The target is a cell wall hydrolase from Caulobacteraceae, or possibly one domain of it.

Target sequence: MDDASLLALCAFQEAAGEPDDGVAAIARVVLNRMARRYASDGAIAGTVLAPDQFSWTAFEMVGGRYRRVCHTPAEVAVRADGLLSKAQNFTSQWARVQRIIREVRAGAYVGPEYDRLTDQVVLYLNPRLSQATWANPARHVCDIGRHSFYRA

Starting nanobody, numbered sequentially along the chain: QVQLQESGGGLVQAGGSLRLSCAASGRTFSRTAMGWFRQAPGKEREFVAAVTASGGDTYYADSVKGRFTISRDNAKNTVFLQMNSLKPEDTAVYYCAGIAMVGGVLHLDMPQYWGKGTQVTVSS

Co-folded model of the target and the binder:
């Protein structure tokens, strides 16, 4: 899978239901992690597919329970390829995500909420569905859609 | 397969205390964040408290902060919920659960596995 497709897949899985600024923000977090070597080897694949960084890589609903379905890098890679094929079937949403990712990678994306992000932002969560010890007021940068964004 | 069994529920007067226990079977207990959820009649199941696999960090819903304390004993494969200053609003079935932690984020919306629940009833 090429880098542009993998970054777009990550944003699709994390934020397809979010505003455009929210989709762009996920991509920005991945790029910031790469630049800062935060849970990253400096490559898109080594950031998006890093162990235990994005739940869509290893977890899914199975029989009414949220379960880990991938335990090895090889299984994660196969899962990512399958999810890409499924995402491409949502023609309009996939094209929207690809456009946003292309603009973010080019440094051309602009948005009123997105523009509040800094190069230090490497963390986010949905505070209604999740918690983290790093999600405190001192690290908070902005909210976009249903996500809250944080510096390390 | 992990199996969870809650105990310690019952009927208690408002202002009273209860201690819930959750015994786990299976060797993944010590590697899994654990928590408690509750469901009152006619309401959605809601988060109460969680503790990381190491026991080092704890999390609480705003409605129970200062009154409830979660802890775990990895040697005994047990997680506990000490509930003090109980209110009628705390009446619910309490469920022990294994919770996914990914990227340092505790994912509360889809727990990995559940116990069968224990009834807590707080009378006014």
């Amino acid at each position: 899978m090429d880098d542009a497709s993998l970054l777009a897949l990550c944003a699709f899985q994390e934020a397809a239901g979010e505003p455009d600024d929210g989709v762009a923000a996920i991509a920005r977090v991945v790029l910031n992690r790469m630049a800062r070597r935060y849970a990253s080897d400096g490559a898109i694949a080594g950031t998006v597919l890093a162990p235990d960084q994005f739940s869509w890589t290893a977890f899914e609903m199975v029989g009414g329970r949220y379960r880990r379905v991938c335990h090895t890098p090889a299984e994660v890679a196969v899962r990512a390829d399958g999810l890409l094929s499924k995402a491409q079937n949502f023609t309009s949403q996939w094209a929207r995500v690809q456009r946003i990712i292309r603009e973010v990678r080019a440094g051309a994306y602009v948005g009123p909420e997105y523009d509040r992000l800094t190069d230090q932002v490497v963390l986010y969560l949905n505070p209604r569905l999740s918690q983290a010890t790093w999600a405190n007021p001192a690290r908070h940068v902005c909210d976009i859609g249903r996500h809250s964004f944080y510096r390390a | 397969q992990v199996q969870l069994q809650e105990s310690g529920g019952g009927l208690v007067q408002a202002g009273g205390s209860l201690r819930l226990s959750c015994a786990a079977s299976g060797r993944t207990f010590s590697r899994t964040a654990m928590g408690w959820f509750r469901q009152a009649p006619g309401k959605e199941r809601e988060f109460v408290a969680a503790v990381t696999a190491s026991g080092g960090d704890t999390y609480y819903a705003d409605s129970v902060k200062g009154r409830f304390t979660i802890s775990r004993d990895n040697a005994k494969n047990t997680v506990f919920l000490q509930m003090n200053s109980l209110k009628p609003e705390d009446t619910a079935v309490y469920y022990c659960a294994g919770i996914a932690m990914v990227g340092g984020v505790l994912h509360l919306d889809m727990p990995q596995y559940w116990g069968k629940g224990t009834q807590v009833t707080v009378s006014s």

All structures and binding effects here are computed, not measured.

## D57Q and P111G

Are D57Q and P111G bad news for predicted binding? Yes, it suffers. The binder's D57, in CDR2, rests against target T133, while P111, in CDR3, grazes target Y66. After the replacements, the complex has no reliable pose. Trading rigid proline for glycine may loosen the loop, though losing the aspartate could also matter.

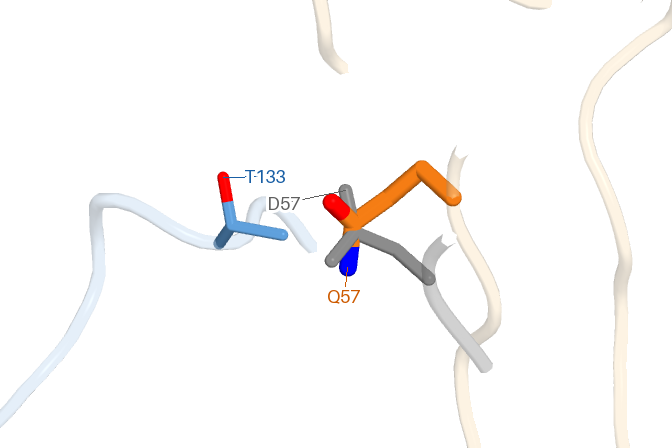
D57Q beside target T133, with the old side chain gray, the new one orange and target residues blue. These views use one predicted model apiece and draw its polar contacts as dashes; the text follows the consensus of the predictions, so the two can differ.

## G104A and L106K

Does the G104A and L106K variant improve on the working design, still the starting nanobody? No, it is a big step backward in predicted binding. In CDR3, G104 brushes target Q131, A132 and W134, and L106 forms a backbone hydrogen bond with Q131. The variant cannot be placed with confidence. Alanine may restrict a turn that glycine allows, or lysine's charge may be unwelcome.

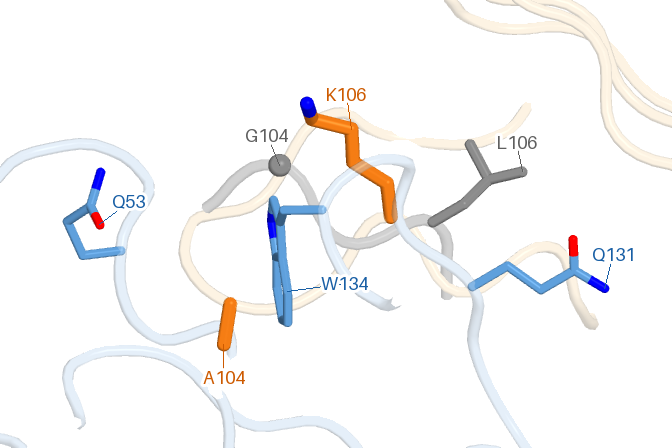
G104A and L106K laid onto the earlier pose, with target Q53, Q131 and W134.

## V105T and L106I

Do V105T and L106I push predicted affinity up or down? Sharply down. The binder's V105 nestles against target L125 and W134, next to L106's backbone link to Q131, and the variant's position becomes uncertain. Threonine resembles valine in shape but brings a hydroxyl to a greasy patch. That is a plausible cost, although isoleucine's branching near the backbone could contribute.

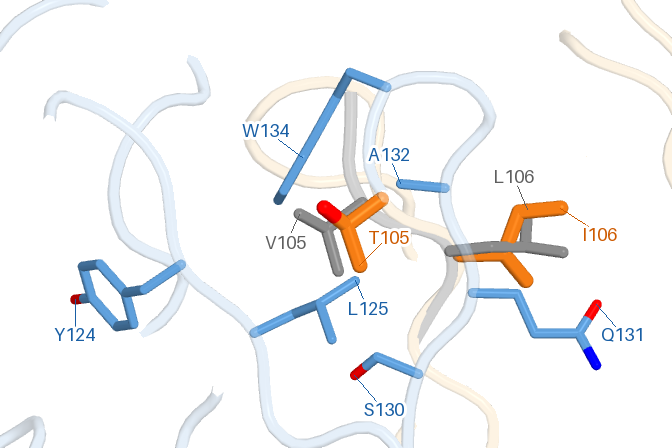
V105T and L106I near target L125, Q131 and W134.

## V102N and L108D

Do V102N and L108D spell trouble for modelled binding? Yes, serious trouble. The binder's V102 lies against the target's D52 to S55 stretch and F59. L108 covers target L129, S130 and Q131 and bonds to the L129 backbone. No dependable pose remains, perhaps because both replacements put polar groups where hydrocarbon met the target.

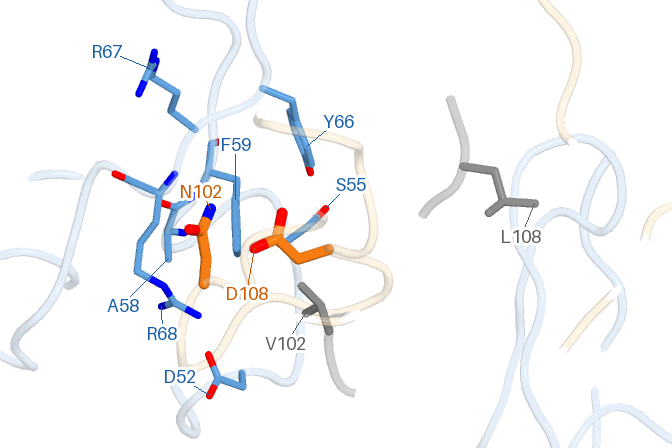
V102N and L108D laid onto the earlier pose, with target D52, S55, F59 and Y66.

## G56V and L108I

Is the G56V and L108I variant an improvement in predicted binding? No, it is on par, and the working design stays. Binder position 56, in CDR2, makes no lasting target contact as either glycine or valine. I108 keeps the backbone bond to target L129 but gives up leucine's packing against L129, S130 and Q131. In this setting, that packing seems dispensable.

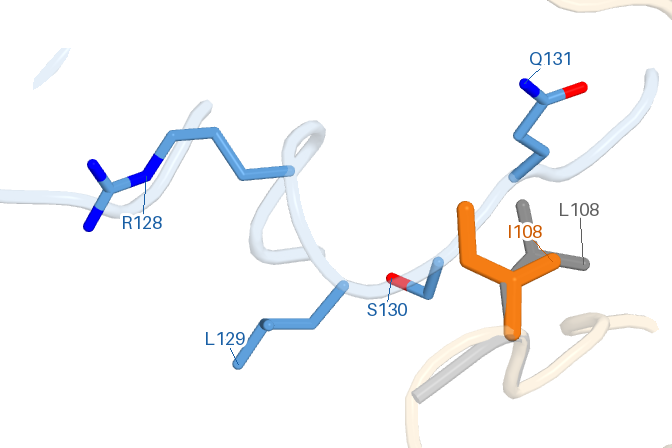
L108I beside target R128, L129, S130 and Q131.

## D109F and P111I

Which way do D109F and P111I move computed affinity? Up, by a lot, and both enter the working design. Binder residue 109 leans on target L129 before and after. Where P111 only skimmed target Y66, I111 forms a backbone hydrogen bond with it. Proline lacks the amide hydrogen that other residues can donate, so replacing it may be what allows the pairing, although phenylalanine could share the credit.

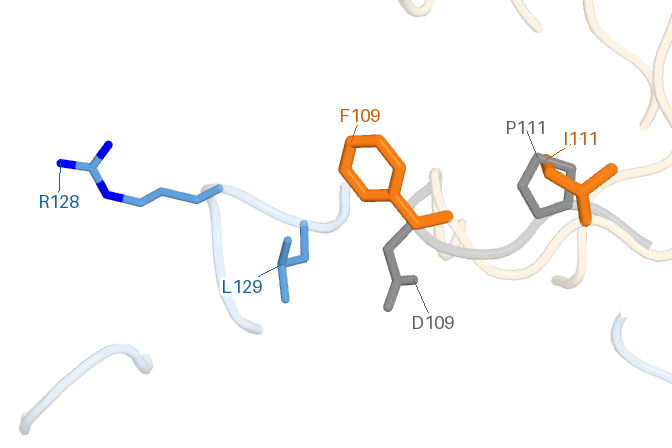
D109F and P111I, shown with target R128 and L129.

## V102E and L106F

Are V102E and L106F harmful to predicted binding? Yes, severely. The binder's V102 contacts around target F54 and L106's bond to target Q131 give way to an unresolved pose. Glutamate would bring negative charge close to target D52, which may be repulsive, but the bulkier ring at 106 is also a suspect.

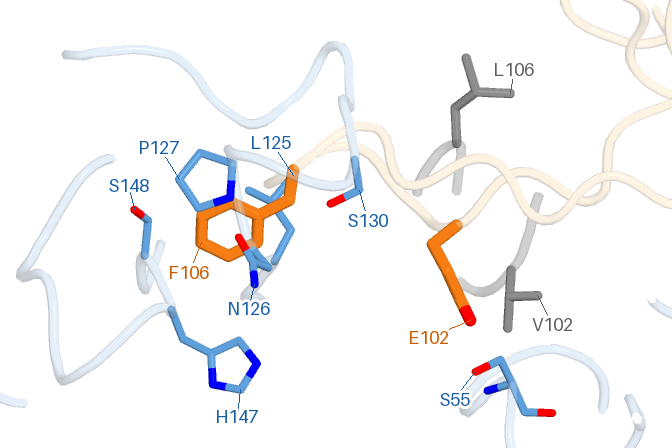
V102E and L106F laid onto the earlier pose, with target S55, L125 and S130.

## V102N and I111W

Does pairing V102N with I111W beat the working design? No, predicted binding falls far behind. With no trustworthy pose, neither V102's packing near target F54 nor I111's bond to target Y66 can be traced. Asparagine at 102 has now fared badly with different partners, which casts suspicion on it without clearing the large tryptophan.

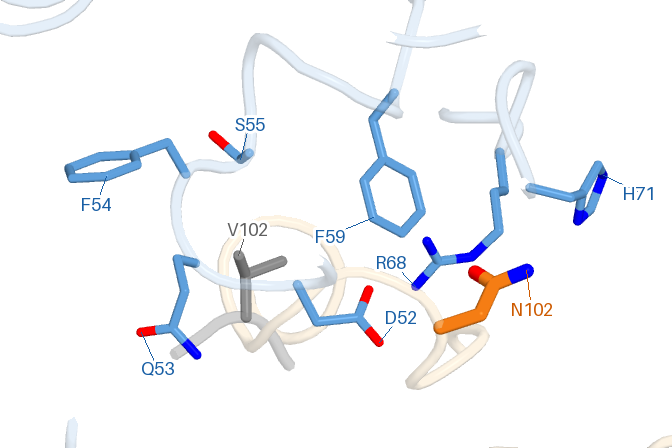
V102N laid onto the earlier pose, with target D52, Q53, F54, S55 and F59.

## G104N and L106A

Do G104N and L106A raise or lower expected affinity? They lower it steeply. The binder's G104 sat lightly against target Q131, A132 and W134, with L106 bonded to Q131, but this variant has no clear placement. Alanine can form the same backbone bond in principle, so the problem may be loop shape, disturbed by either replacement.

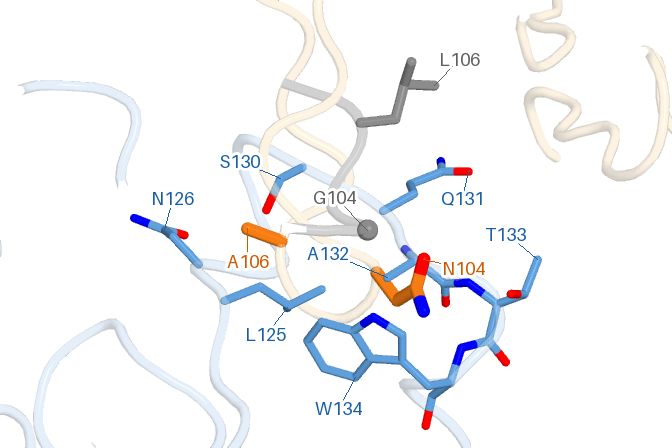
L106A and G104N laid onto the earlier pose, with target Q131, A132 and W134.

## Y59T and G103T

Are Y59T and G103T a setback for predicted binding? Yes, a major one. The binder's Y59, in CDR2, spreads across target Q131, A132 and T133, while G103 bonds backbone to backbone with target D52. The new complex is too uncertain to read. Threonine offers less surface than tyrosine and less freedom than glycine, and either loss could be responsible.

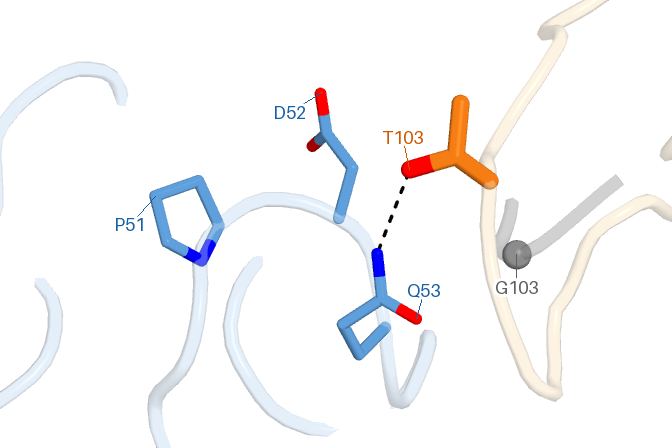
G103T beside target P51, D52 and Q53.

## L108F and F109D

Does the L108F and F109D variant improve modelled binding? Yes, and it becomes the working design. Like leucine, F108 bonds to the target's L129 backbone and lies along L129, S130 and Q131. The restored D109 still touches L129. The contact partners don't explain the gain, though the broader ring at 108 may fit more snugly. Phenylalanine at 109 is evidently not essential, which points toward P111I as the lasting part of the earlier advance.

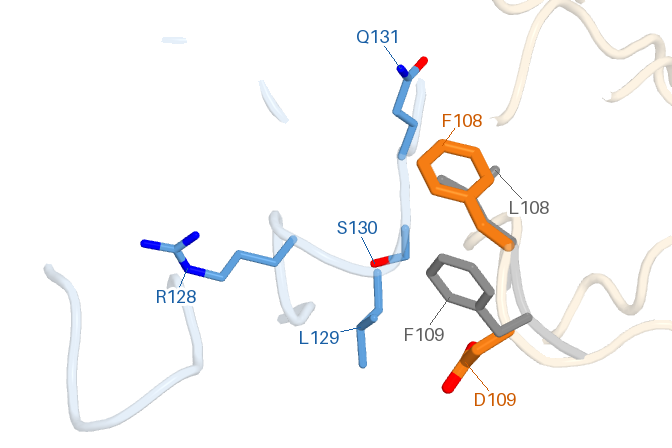
L108F and F109D beside target R128, L129, S130 and Q131.

## V105M and F108I

Do V105M and F108I send predicted affinity up or down? Down. M105 keeps valine's contacts with target L125 and W134 and also reaches S130. I108 holds on to target L129, backbone bond included, but loses S130 and Q131. New hydrogen bonds, from the binder's G104 backbone to target W134 and from binder H107 to target S130, don't compensate. Since isoleucine was tolerated at 108 earlier, the cost may come from giving up the ring or from methionine's flexibility.

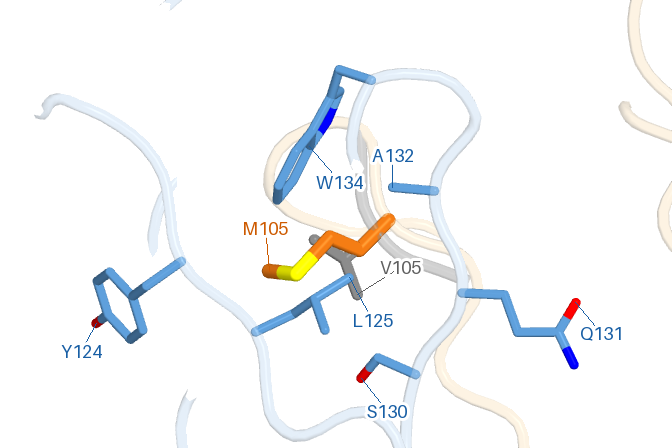
V105M near target L125, S130 and W134.

## Y59I and A100S

Are Y59I and A100S bad for computed binding? Yes, very. The binder's I59 still meets target Q131, A132 and T133, but in CDR3 the more polar S100 only grazes target F59, where alanine sat firmly. Binder F47 picks up a contact with target Q131, while D109 loses target L129 and I111 loses its bond to target Y66. Those losses suggest that CDR3 has shifted, though either replacement could be the cause.

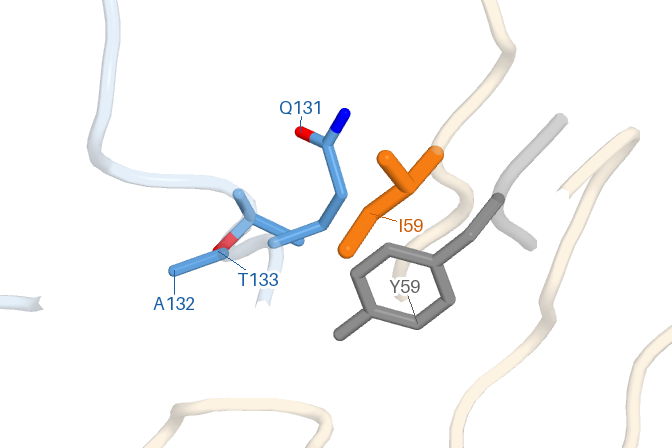
Y59I against target Q131, A132 and T133.

## V105I and F108L

Does V105I with F108L outdo the working design? No, predicted binding is about level, so neither is kept. I105 touches target L125 and W134 just as valine does. L108 preserves the backbone bond to target L129 and contact with L129 and Q131, losing S130. Both sites seem to allow some hydrophobic variation, although a gain at one could mask a loss at the other.

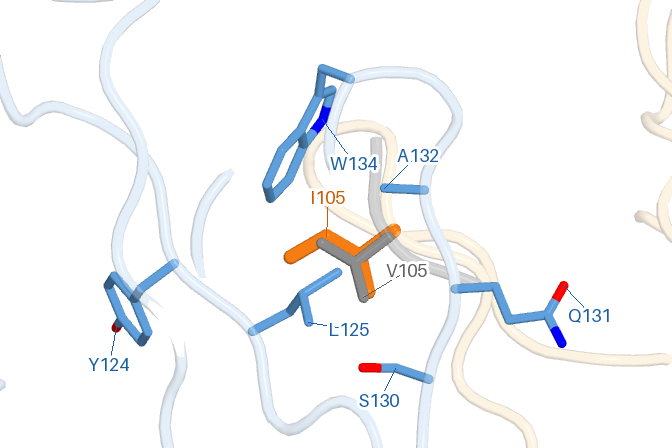
V105I near target L125 and W134.

## V105P and L106W

Where do V105P and L106W take expected affinity? Far down. The binder's hold on target L125 and W134 through V105, and on Q131 through L106, is replaced by an uncertain arrangement. Proline constrains the backbone and tryptophan adds considerable bulk, so either might distort this stretch of CDR3.

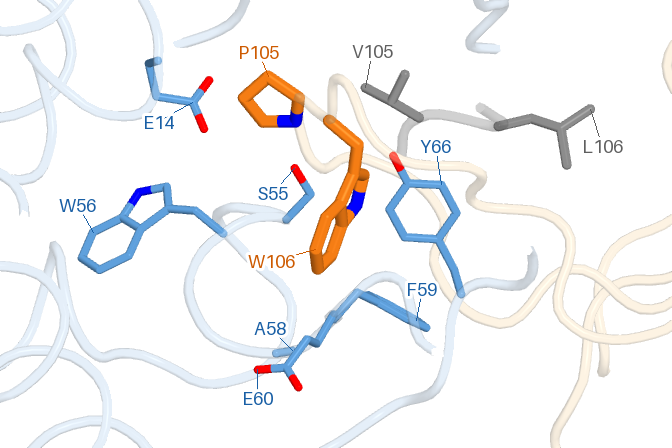
V105P and L106W laid onto the earlier pose, with target S55, W56, F59 and Y66.

## V102Y and F108Q

Do V102Y and F108Q hurt predicted binding? Yes, badly. Y102 retains target D52, F54 and S55 and adds a hydrogen bond to S55, but loses Q53 and F59. Q108 stays bonded to and in contact with target L129, while losing S130 and Q131. A new hydrogen bond is no guarantee of a gain: tyrosine may be too large here, or glutamine too polar.

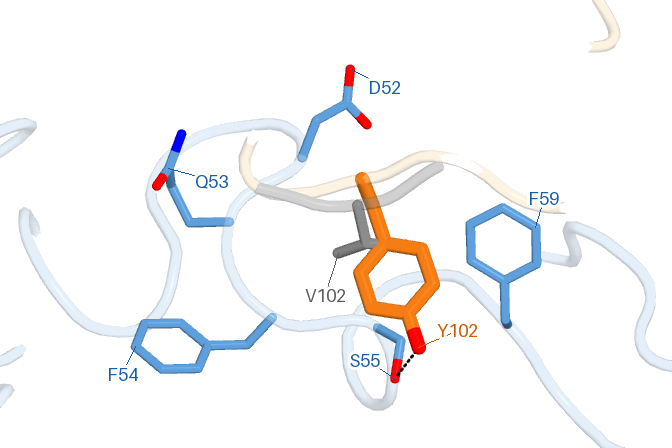
V102Y among target D52, Q53, F54, S55 and F59.

## G56V and H107R

Is the G56V and H107R variant better in predicted binding? Yes, and both replacements join the working design. V56 again has no stable target contact. In CDR3, H107 brushes target L129 and S130, and the longer R107 also skims S55. Meanwhile, binder V102 loses touch with target D52, Q53 and F59. These contacts don't account for the improvement. G56V was part of a neutral pair earlier, which hints at arginine without isolating it.

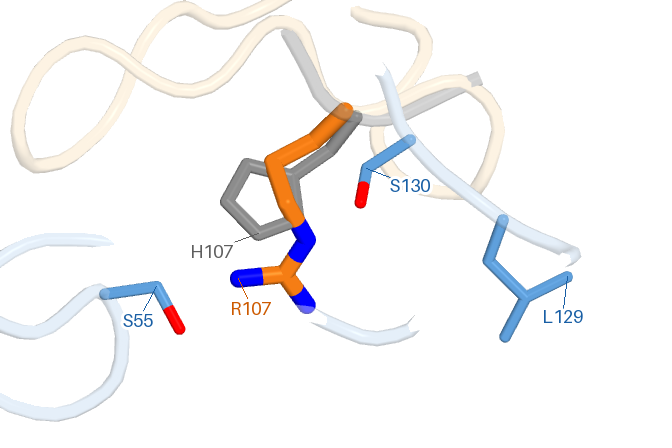
H107R near target S55, L129 and S130.

## Y59F and L106Y

Do Y59F and L106Y nudge modelled affinity up or down? Down, so the working design stands. The binder's new F59 still covers target Q131, A132 and T133, and Y106 keeps the backbone bond to Q131. However, binder Y60, in the framework, loses its backbone hydrogen bond to target Q131, and binder A100 loses contact with target F59. Removing the hydroxyl at 59 or enlarging 106 may subtly reseat the nanobody.

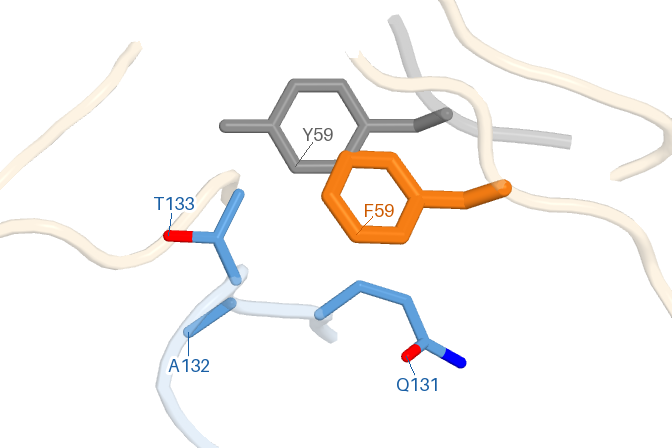
Y59F against target Q131, A132 and T133.

## What this target wants

The best design carries G56V, H107R, L108F and P111I. It has a confidently modelled interface and is predicted to bind far better than the starting nanobody.

Final sequence: QVQLQESGGGLVQAGGSLRLSCAASGRTFSRTAMGWFRQAPGKEREFVAAVTASGVDTYYADSVKGRFTISRDNAKNTVFLQMNSLKPEDTAVYYCAGIAMVGGVLRFDMIQYWGKGTQVTVSS

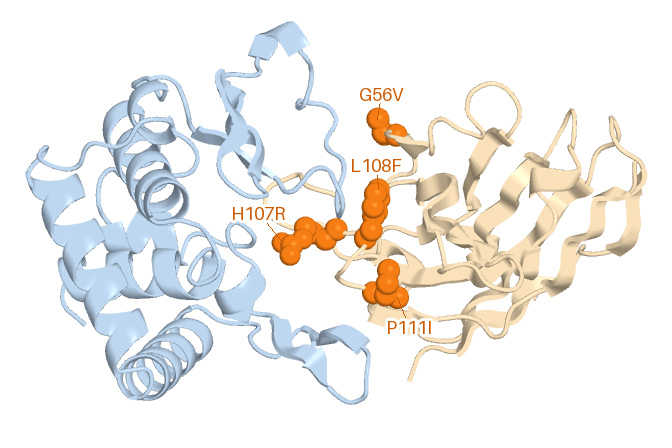
The final complex, with the target pale blue, the binder pale orange and side chains that differ from the start as orange spheres.

The predictions favor a CDR3 held in place by backbone hydrogen bonds: binder G103 to target D52, L106 to Q131, F108 to L129 and I111 to Y66. The bond at 111 arrives with the largest gain, making isoleucine look preferable to proline there.

Around those bonds, they favor hydrophobic side chains of suitable size. On the binder, that means alanine at 100 against target F59, valine at 102 against F54 and S55, valine or isoleucine at 105 against L125 and W134, and phenylalanine or leucine at 108 along L129 to Q131. The binder's M110, never varied, meets target S55, F59 and Y66. In CDR2, Y59 is best left covering target Q131 to T133, supported by binder D57 and Y60. Charge can be accommodated at 107 and 109, where the best design has arginine and aspartate.

The predictions discourage polar replacements at binder positions 100, 102, 105 and 108, added side chains at G103 and G104, and glycine or tryptophan at 111. Every design that replaces L106 also falls behind. Because the replacements all come in pairs, these preferences are inferences from patterns, and none is established for a single residue.